Designing a minibinder for a Verrucomicrobiota dockerin domain-containing protein

The target is a dockerin domain-containing protein from Verrucomicrobiota.

Target sequence: MQRTVLNNSAFHLNSSLCGSSGYPNNTFGWGRLDALAAYNYLLLTGAVSRKTQGGAGTFDINLPLSGEPGVECRSSGGNYMQVYTFDNNVVSGSAAVTSGTGNVSGSPSFSGHTMTVNLTGVTDVQRITVTLTNVTDEFSQVLPPTAVNMNVLIGDVNGNKTVNATDVALVKSQVGHAITGSNFREDVNADGSISSSDVALTKSDVGHGVP

Starting binder sequence: QYTPEEQLIAKQLDIMLVKAEEMYKDDPSDNNKPILDYIKELKSEMENGEITEEFKEDYAIFKAYADEVLAPFLQ

In silico complex, binder last:
Amino acid sequence: MQRTVLNNSAFHLNSSLCGSSGYPNNTFGWGRLDALAAYNYLLLTGAVSRKTQGGAGTFDINLPLSGEPGVECRSSGGNYMQVYTFDNNVVSGSAAVTSGTGNVSGSPSFSGHTMTVNLTGVTDVQRITVTLTNVTDEFSQVLPPTAVNMNVLIGDVNGNKTVNATDVALVKSQVGHAITGSNFREDVNADGSISSSDVALTKSDVGHGVP
Amino acid sequence: QYTPEEQLIAKQLDIMLVKAEEMYKDDPSDNNKPILDYIKELKSEMENGEITEEFKEDYAIFKAYADEVLAPFLQ
Repeated sequence: MQRTVLNNSAFHLNSSLCGSSGYPNNTFGWGRLDALAAYNYLLLTGAVSRKTQGGAGTFDINLPLSGEPGVECRSSGGNYMQVYTFDNNVVSGSAAVTSGTGNVSGSPSFSGHTMTVNLTGVTDVQRITVTLTNVTDEFSQVLPPTAVNMNVLIGDVNGNKTVNATDVALVKSQVGHAITGSNFREDVNADGSISSSDVALTKSDVGHGVP
Repeated sequence: QYTPEEQLIAKQLDIMLVKAEEMYKDDPSDNNKPILDYIKELKSEMENGEITEEFKEDYAIFKAYADEVLAPFLQ
């Protein structure tokens, strides 16, 4: 959108536009213009599913922006928080569930480079899509409509899109251990400890899967 | 001591243990160690006479996994 207008406006810019760093193009001419345009537009750089797990702290599951979608494996009563990170300060924007079951709760919030979206009514065993629209940075640059997928598969602690004995064994192996950045997924009910209740919840989900 | 059904489970757990040990020896990944340890725990529970409803549920879960993942190698 904005980048297309810059490119089409035919900025026959001279070498004084020094924005071409990091591109394999030439230093001057059209190649420099394209590099400058790419440098100055708003980008979504990351997405996570964020959950505060009792007194153990707040832990993020990465939601890849390309390739296989991430897997949110923690049970949260249908309520989830997604945090989107951009390359500039964002000041406004909207989000909606455009595929799957769930709704955006309230309005998104903005803090520096991040946009936070709360979801309600999210069901298990699905791929939910949240589409960001009119996300606007402090320079009035607008993100093109951008969809981010999240698999919801409670108990899939190794993220392979199937809940089976491997997940049950992984959760059991962590029972009684303090929650860390490496085992927080095994706190499946997100209550702040890894206990037999997490094993039981995982067992109850064996057989579930997402494509 | 064991019913005929329990005798079958005991034999299946022995087979599952051998296969899980081979799989862990070949690939000592983060997934394979917990699987091996859980099967060892099930075998110990059965040897101690602790054949509870939880044991039966766990056995069913791990037997289904073994049939899906381990069976292509040995049956």

All structures and binding effects described here are computed predictions, not laboratory measurements.

1. What happens when the binder's third helix takes D58N and F62K? The modelled interaction gets much weaker. In the starting design, D58 forms a salt bridge with target K203, and F62 rests against target A165 and A169. The mutations neutralize the acid and bring a charge to a nonpolar patch. Either could explain why the binder no longer has a reliable placement.

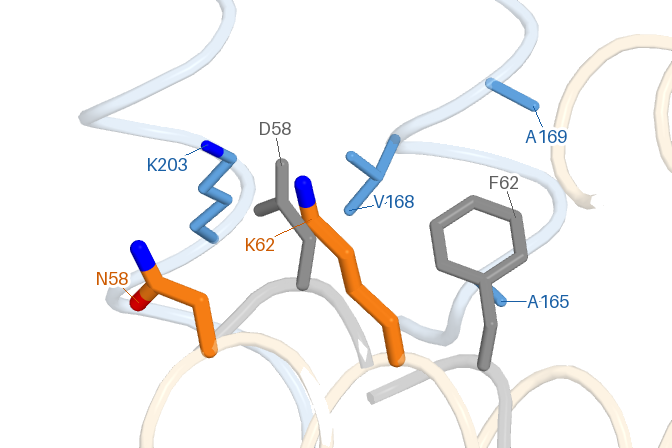
F62K and D58N overlaid on the parent pose near target A165, A169 and K203, with old side chains gray, new ones orange and target residues blue. In every panel, a dashed line is a polar contact in that particular model; a bond that most other predictions lack is treated as absent in the text.

2. How does P34A fare together with D58K? The pair is expected to hurt badly, and the binding arrangement becomes uncertain. Binder P34, in the second helix, lies against target A169, L170 and S173. Alanine keeps that position small, whereas lysine at 58 could turn attraction to target K203 into repulsion. This design cannot separate the two effects.

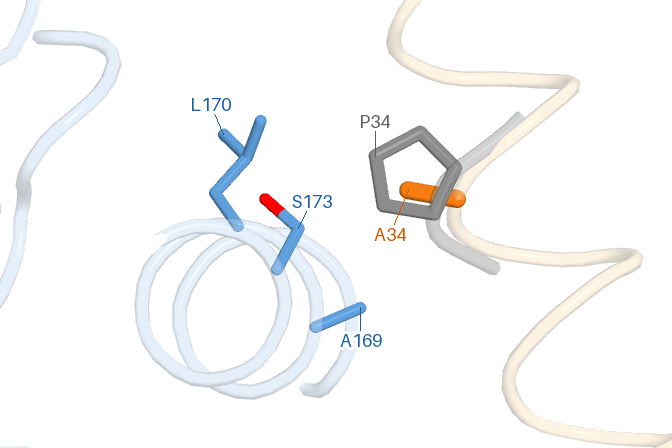
P34A overlaid on the parent pose, beside target A169, L170 and S173.

3. What about Y38Q and E41F, both in the second helix? This design is far inferior by the score, with no dependable binding geometry. Binder Y38 covers target V168, A169 and K172, while E41 pairs with the charge of K172. Glutamine lacks the broad ring and phenylalanine lacks the acid, so the hold around K172 probably suffers.

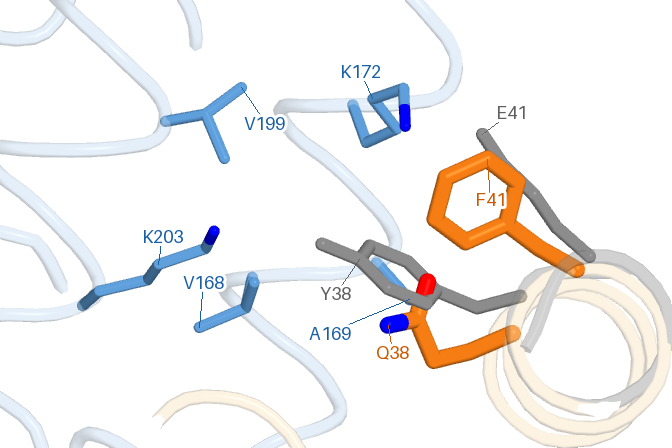
Y38Q and E41F overlaid on the parent pose, near target V168, A169 and K172.

4. Does A60K, in the third helix, make a difference? It is predicted to weaken binding sharply, leaving the binder's position unresolved. Binder A60 has no consistent contact with the target, so the contacts do not explain this result.

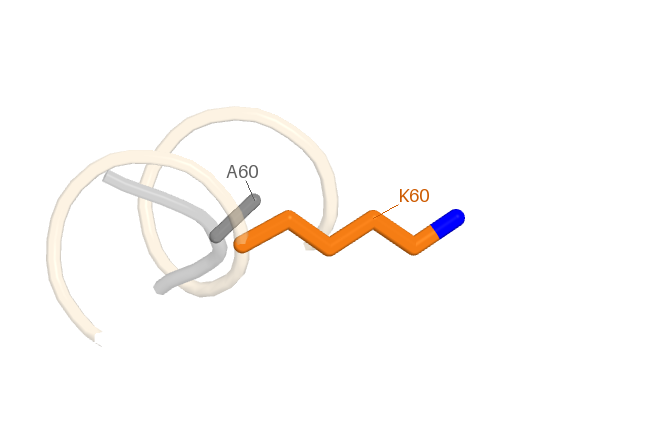
A60K overlaid on the parent pose, with no target residue close enough to draw.

5. What comes of pairing E41N with I61K? The modelled interaction becomes far weaker, and no trustworthy complex emerges. Asparagine gives up the salt bridge to target K172. Binder I61 nestles against target A165, K203 and V206, where a lysine would put positive charge beside nonpolar groups and another lysine. Both mutations are plausible causes.

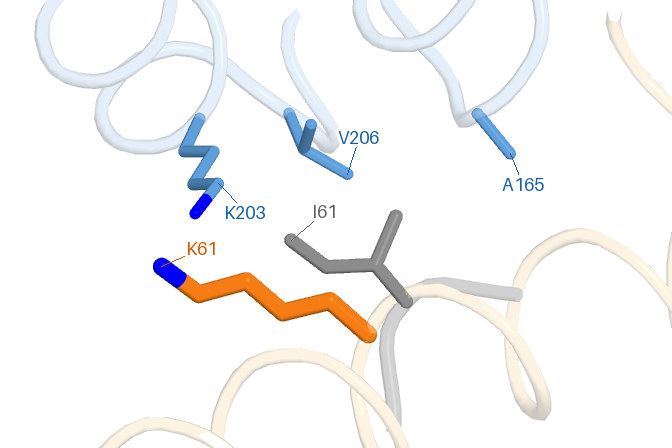
I61K overlaid on the parent pose, beside target A165, K203 and V206.

6. How do E41K and E54Q affect the design? Together they are expected to hurt greatly, and the model cannot settle on a placement. Binder E41 and E54 form salt bridges with target K172 and K203, respectively. Reversing one charge and erasing the other probably makes the binder a poorer match for this positive surface.

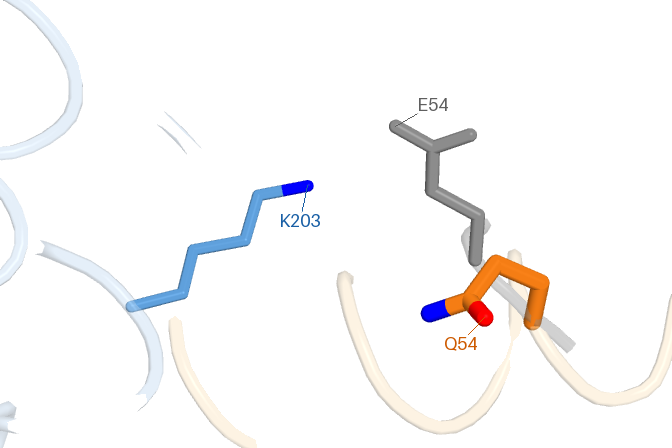
E54Q overlaid on the parent pose, beside target K203.

7. And if the neighboring residues change through I61R and F62M? The result is much inferior by the score, without a reliable binding mode. Binder I61 and F62 both meet target A165 with nonpolar side chains. Methionine preserves that character, but arginine adds bulk and positive charge near target K203. That makes I61R the likelier culprit, although it is not tested alone.

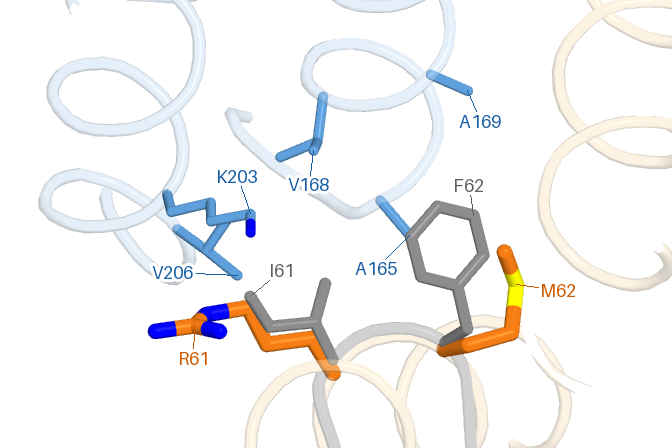
I61R and F62M near target A165, A169, K203 and V206.

8. What does P34R do by itself? The modelled interaction weakens greatly, and the binder's location becomes unclear. The compact proline sits against target A169, L170 and S173, so a long, charged arginine may simply not fit. The starting design remains the parent sequence.

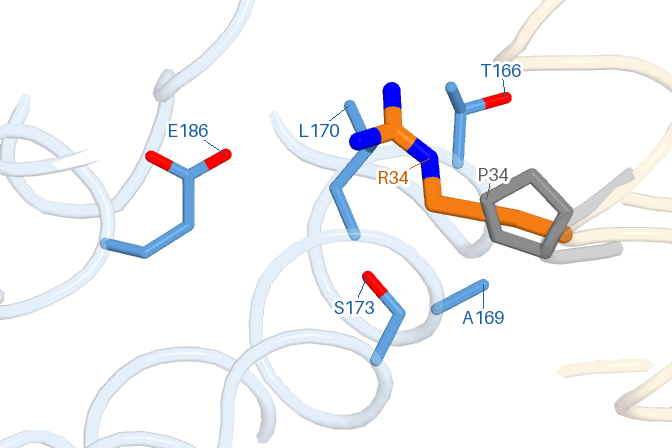
P34R overlaid on the parent pose, near target A169, L170 and S173.

9. What follows from N31E in the second helix and E57L in the third? The modelled interaction gets stronger. Binder N31 touches only target T166, whereas E31 also reaches L170 and N158, hydrogen bonding to the latter. Position 57 only grazes target K203, before and after. Elsewhere, binder I35 loses contact with target A165 and A169, and binder Y65 loses its hydrogen bond to target T166. Glutamate's longer reach may outweigh these losses, but E57L could also contribute. Both mutations enter the parent sequence.

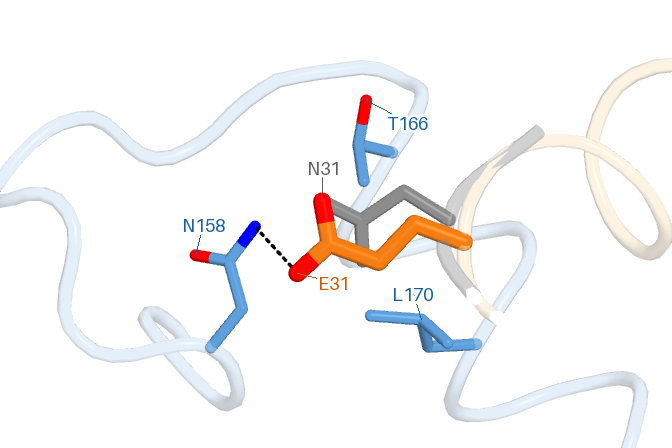
N31E beside target N158, T166 and L170.

10. How does P34A do alone in this background? It is expected to help, and it joins the parent sequence. Binder A34 keeps contact with target A169 and L170 but lets go of S173, while binder I35 regains target A165 and A169. Alanine is small and suits a helix, which may let this stretch sit more snugly. This points to D58K as the problem in design 2, though the background differs.

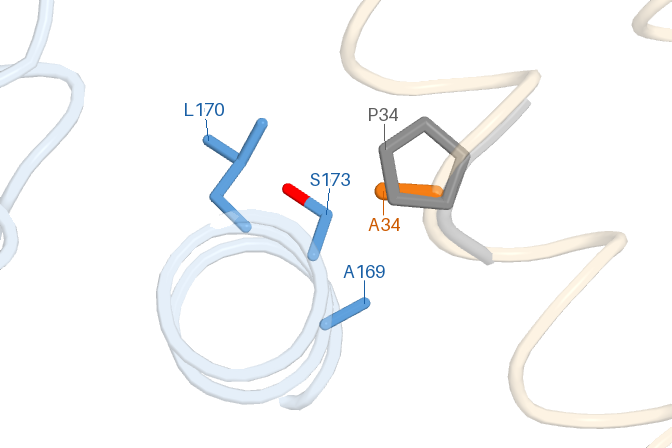
P34A beside target A169, L170 and S173.

11. What is the effect of Y38H with E54D? The design is markedly inferior by the score. Binder H38 still meets target K172 but no longer covers V168 and A169, and binder E31 loses its hydrogen bond to target N158. D54 retains the salt bridge to target K203, so the smaller, more polar ring at 38 is the more likely cause.

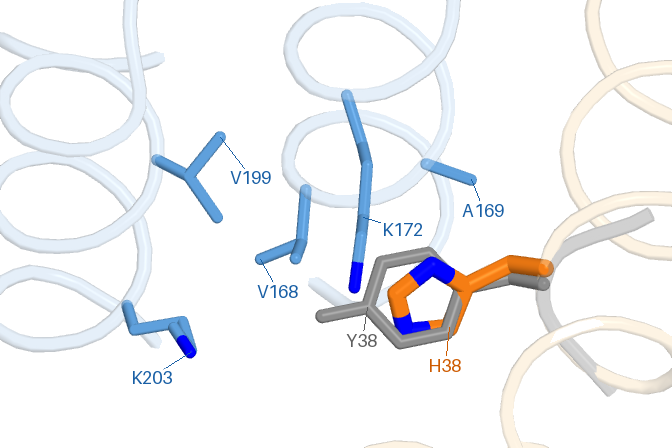
Y38H near target V168, A169 and K172.

12. Where do I35L and F62I lead? Predicted binding gets stronger, and the parent sequence takes both. Binder I35 lies against target A165, T166 and A169, while L35 only brushes the alanines. Likewise, I62 just skims A165, where F62 meets both A165 and A169. Binder Y65, meanwhile, gains contact with target T166. These mostly lighter contacts do not readily explain the gain, though the new nonpolar shapes may help the helices settle together.

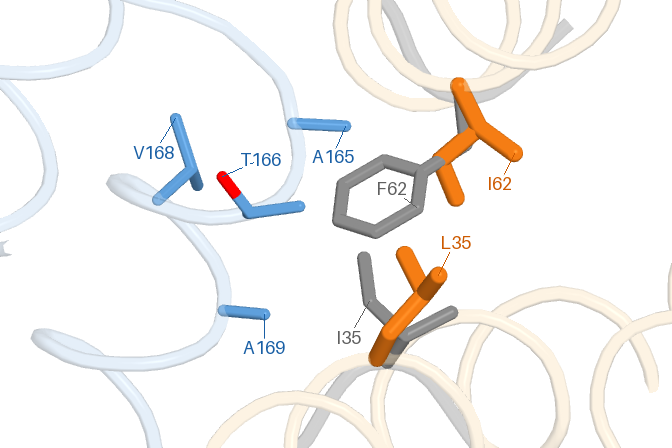
I35L and F62I near target A165, T166 and A169.

13. What about Q1S, in the loop at the binder's N-terminus? The modelled interaction is essentially unchanged. Neither glutamine nor serine makes lasting contact with the target, and the parent sequence keeps Q1.

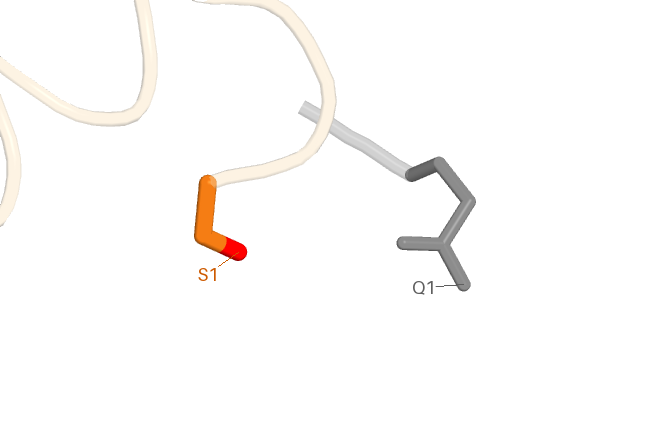
Q1S, with the old binder overlaid on the new pose and no target residue close enough to draw.

14. How does the binder respond to E31W? This mutation is expected to hurt substantially. Tryptophan keeps contact with target L170 but gives up T166 and the hydrogen bond to N158. The site seems to favor a flexible polar side chain that can reach the target's loop over a bulky ring.

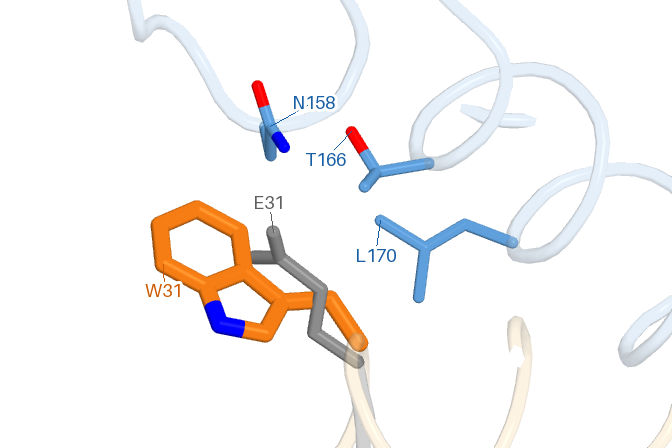
E31W near target N158, T166 and L170.

15. What happens with Y38I and D58F? The modelled interaction gets far weaker, and the arrangement of the complex is in doubt. Isoleucine is nonpolar but may not span target V168, A169 and K172 as tyrosine does. Phenylalanine cannot replace the salt bridge to target K203. Either loss could be responsible.

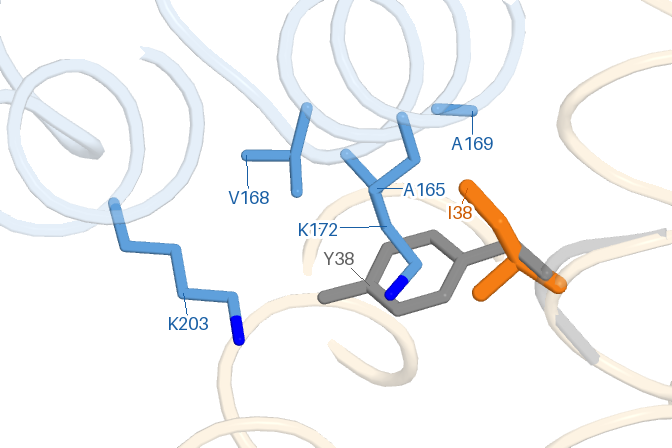
Y38I overlaid on the parent pose, near target V168, A169 and K172.

16. Does V69Q, in the third helix, change anything? The design is about level with the parent sequence by the score, and the mutation is not kept. Neither side chain steadily engages the target, which probably explains the indifference.

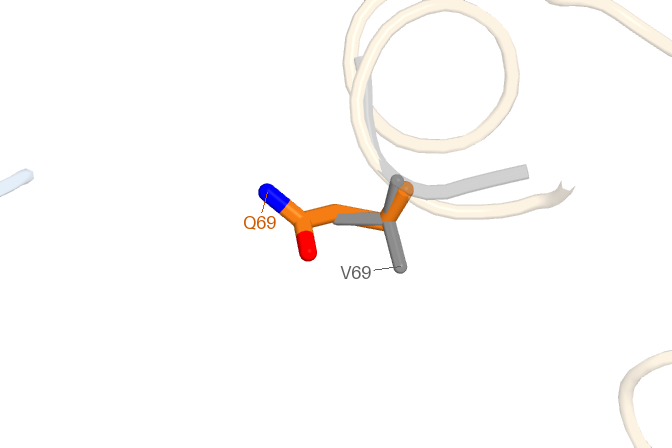
V69Q, with no target residue close enough to draw.

17. What results from E41Q and D58Q? Predicted binding falls steeply. Binder Q41 offers target K172 a hydrogen bond in place of a salt bridge, and Q58 trades its bridge to K203 for glancing contact with both lysines. The binder shifts, parting its E31 from target T166 and its L57 from K203. Polarity without charge appears insufficient at one or both positions.

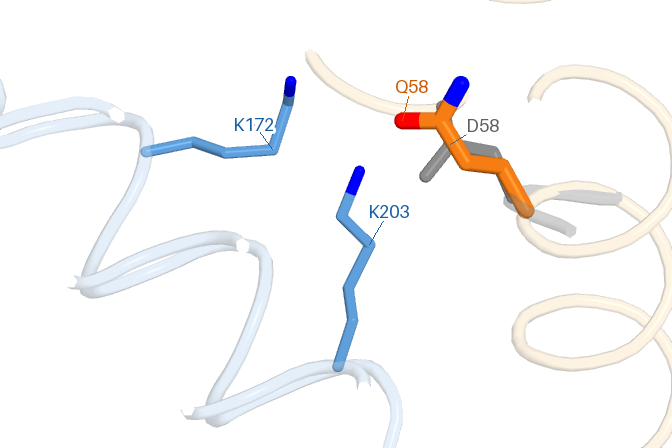
D58Q near target K172 and K203.

The best binder overall is design 12, which carries N31E, P34A, I35L, E57L and F62I and is far superior to the starting design by the score.

Final binder sequence: QYTPEEQLIAKQLDIMLVKAEEMYKDDPSDENKALLDYIKELKSEMENGEITEEFKLDYAIIKAYADEVLAPFLQ

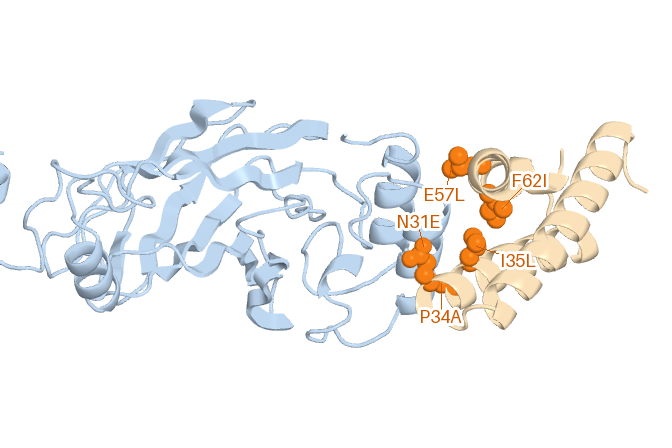
The whole final complex, with the target pale blue, the binder pale orange and side chains that differ from the start as orange spheres.

For this target, the predictions favor a nonpolar center flanked by acids, presented by the binder's second and third helices. In the center, a small A34 fits against target A169 and L170, the broad ring of Y38 covers V168, A169 and K172, and nonpolar I61 meets A165, K203 and V206. Binder Y65 rests on target N164, A165 and T166, and L57 lies along K203. Leucine at 35 and isoleucine at 62 are favored as a pair, despite touching the target only lightly.

Around that center, the predictions favor binder E41 opposite target K172, E54 and D58 opposite K203, and E31 within hydrogen-bonding reach of N158. They argue against removing or reversing those charges, replacing Y38 with a smaller residue, or placing a positive charge at 61 or 62, although that evidence comes from paired mutations. Single mutations warn against tryptophan at 31, arginine at 34 and lysine at 60.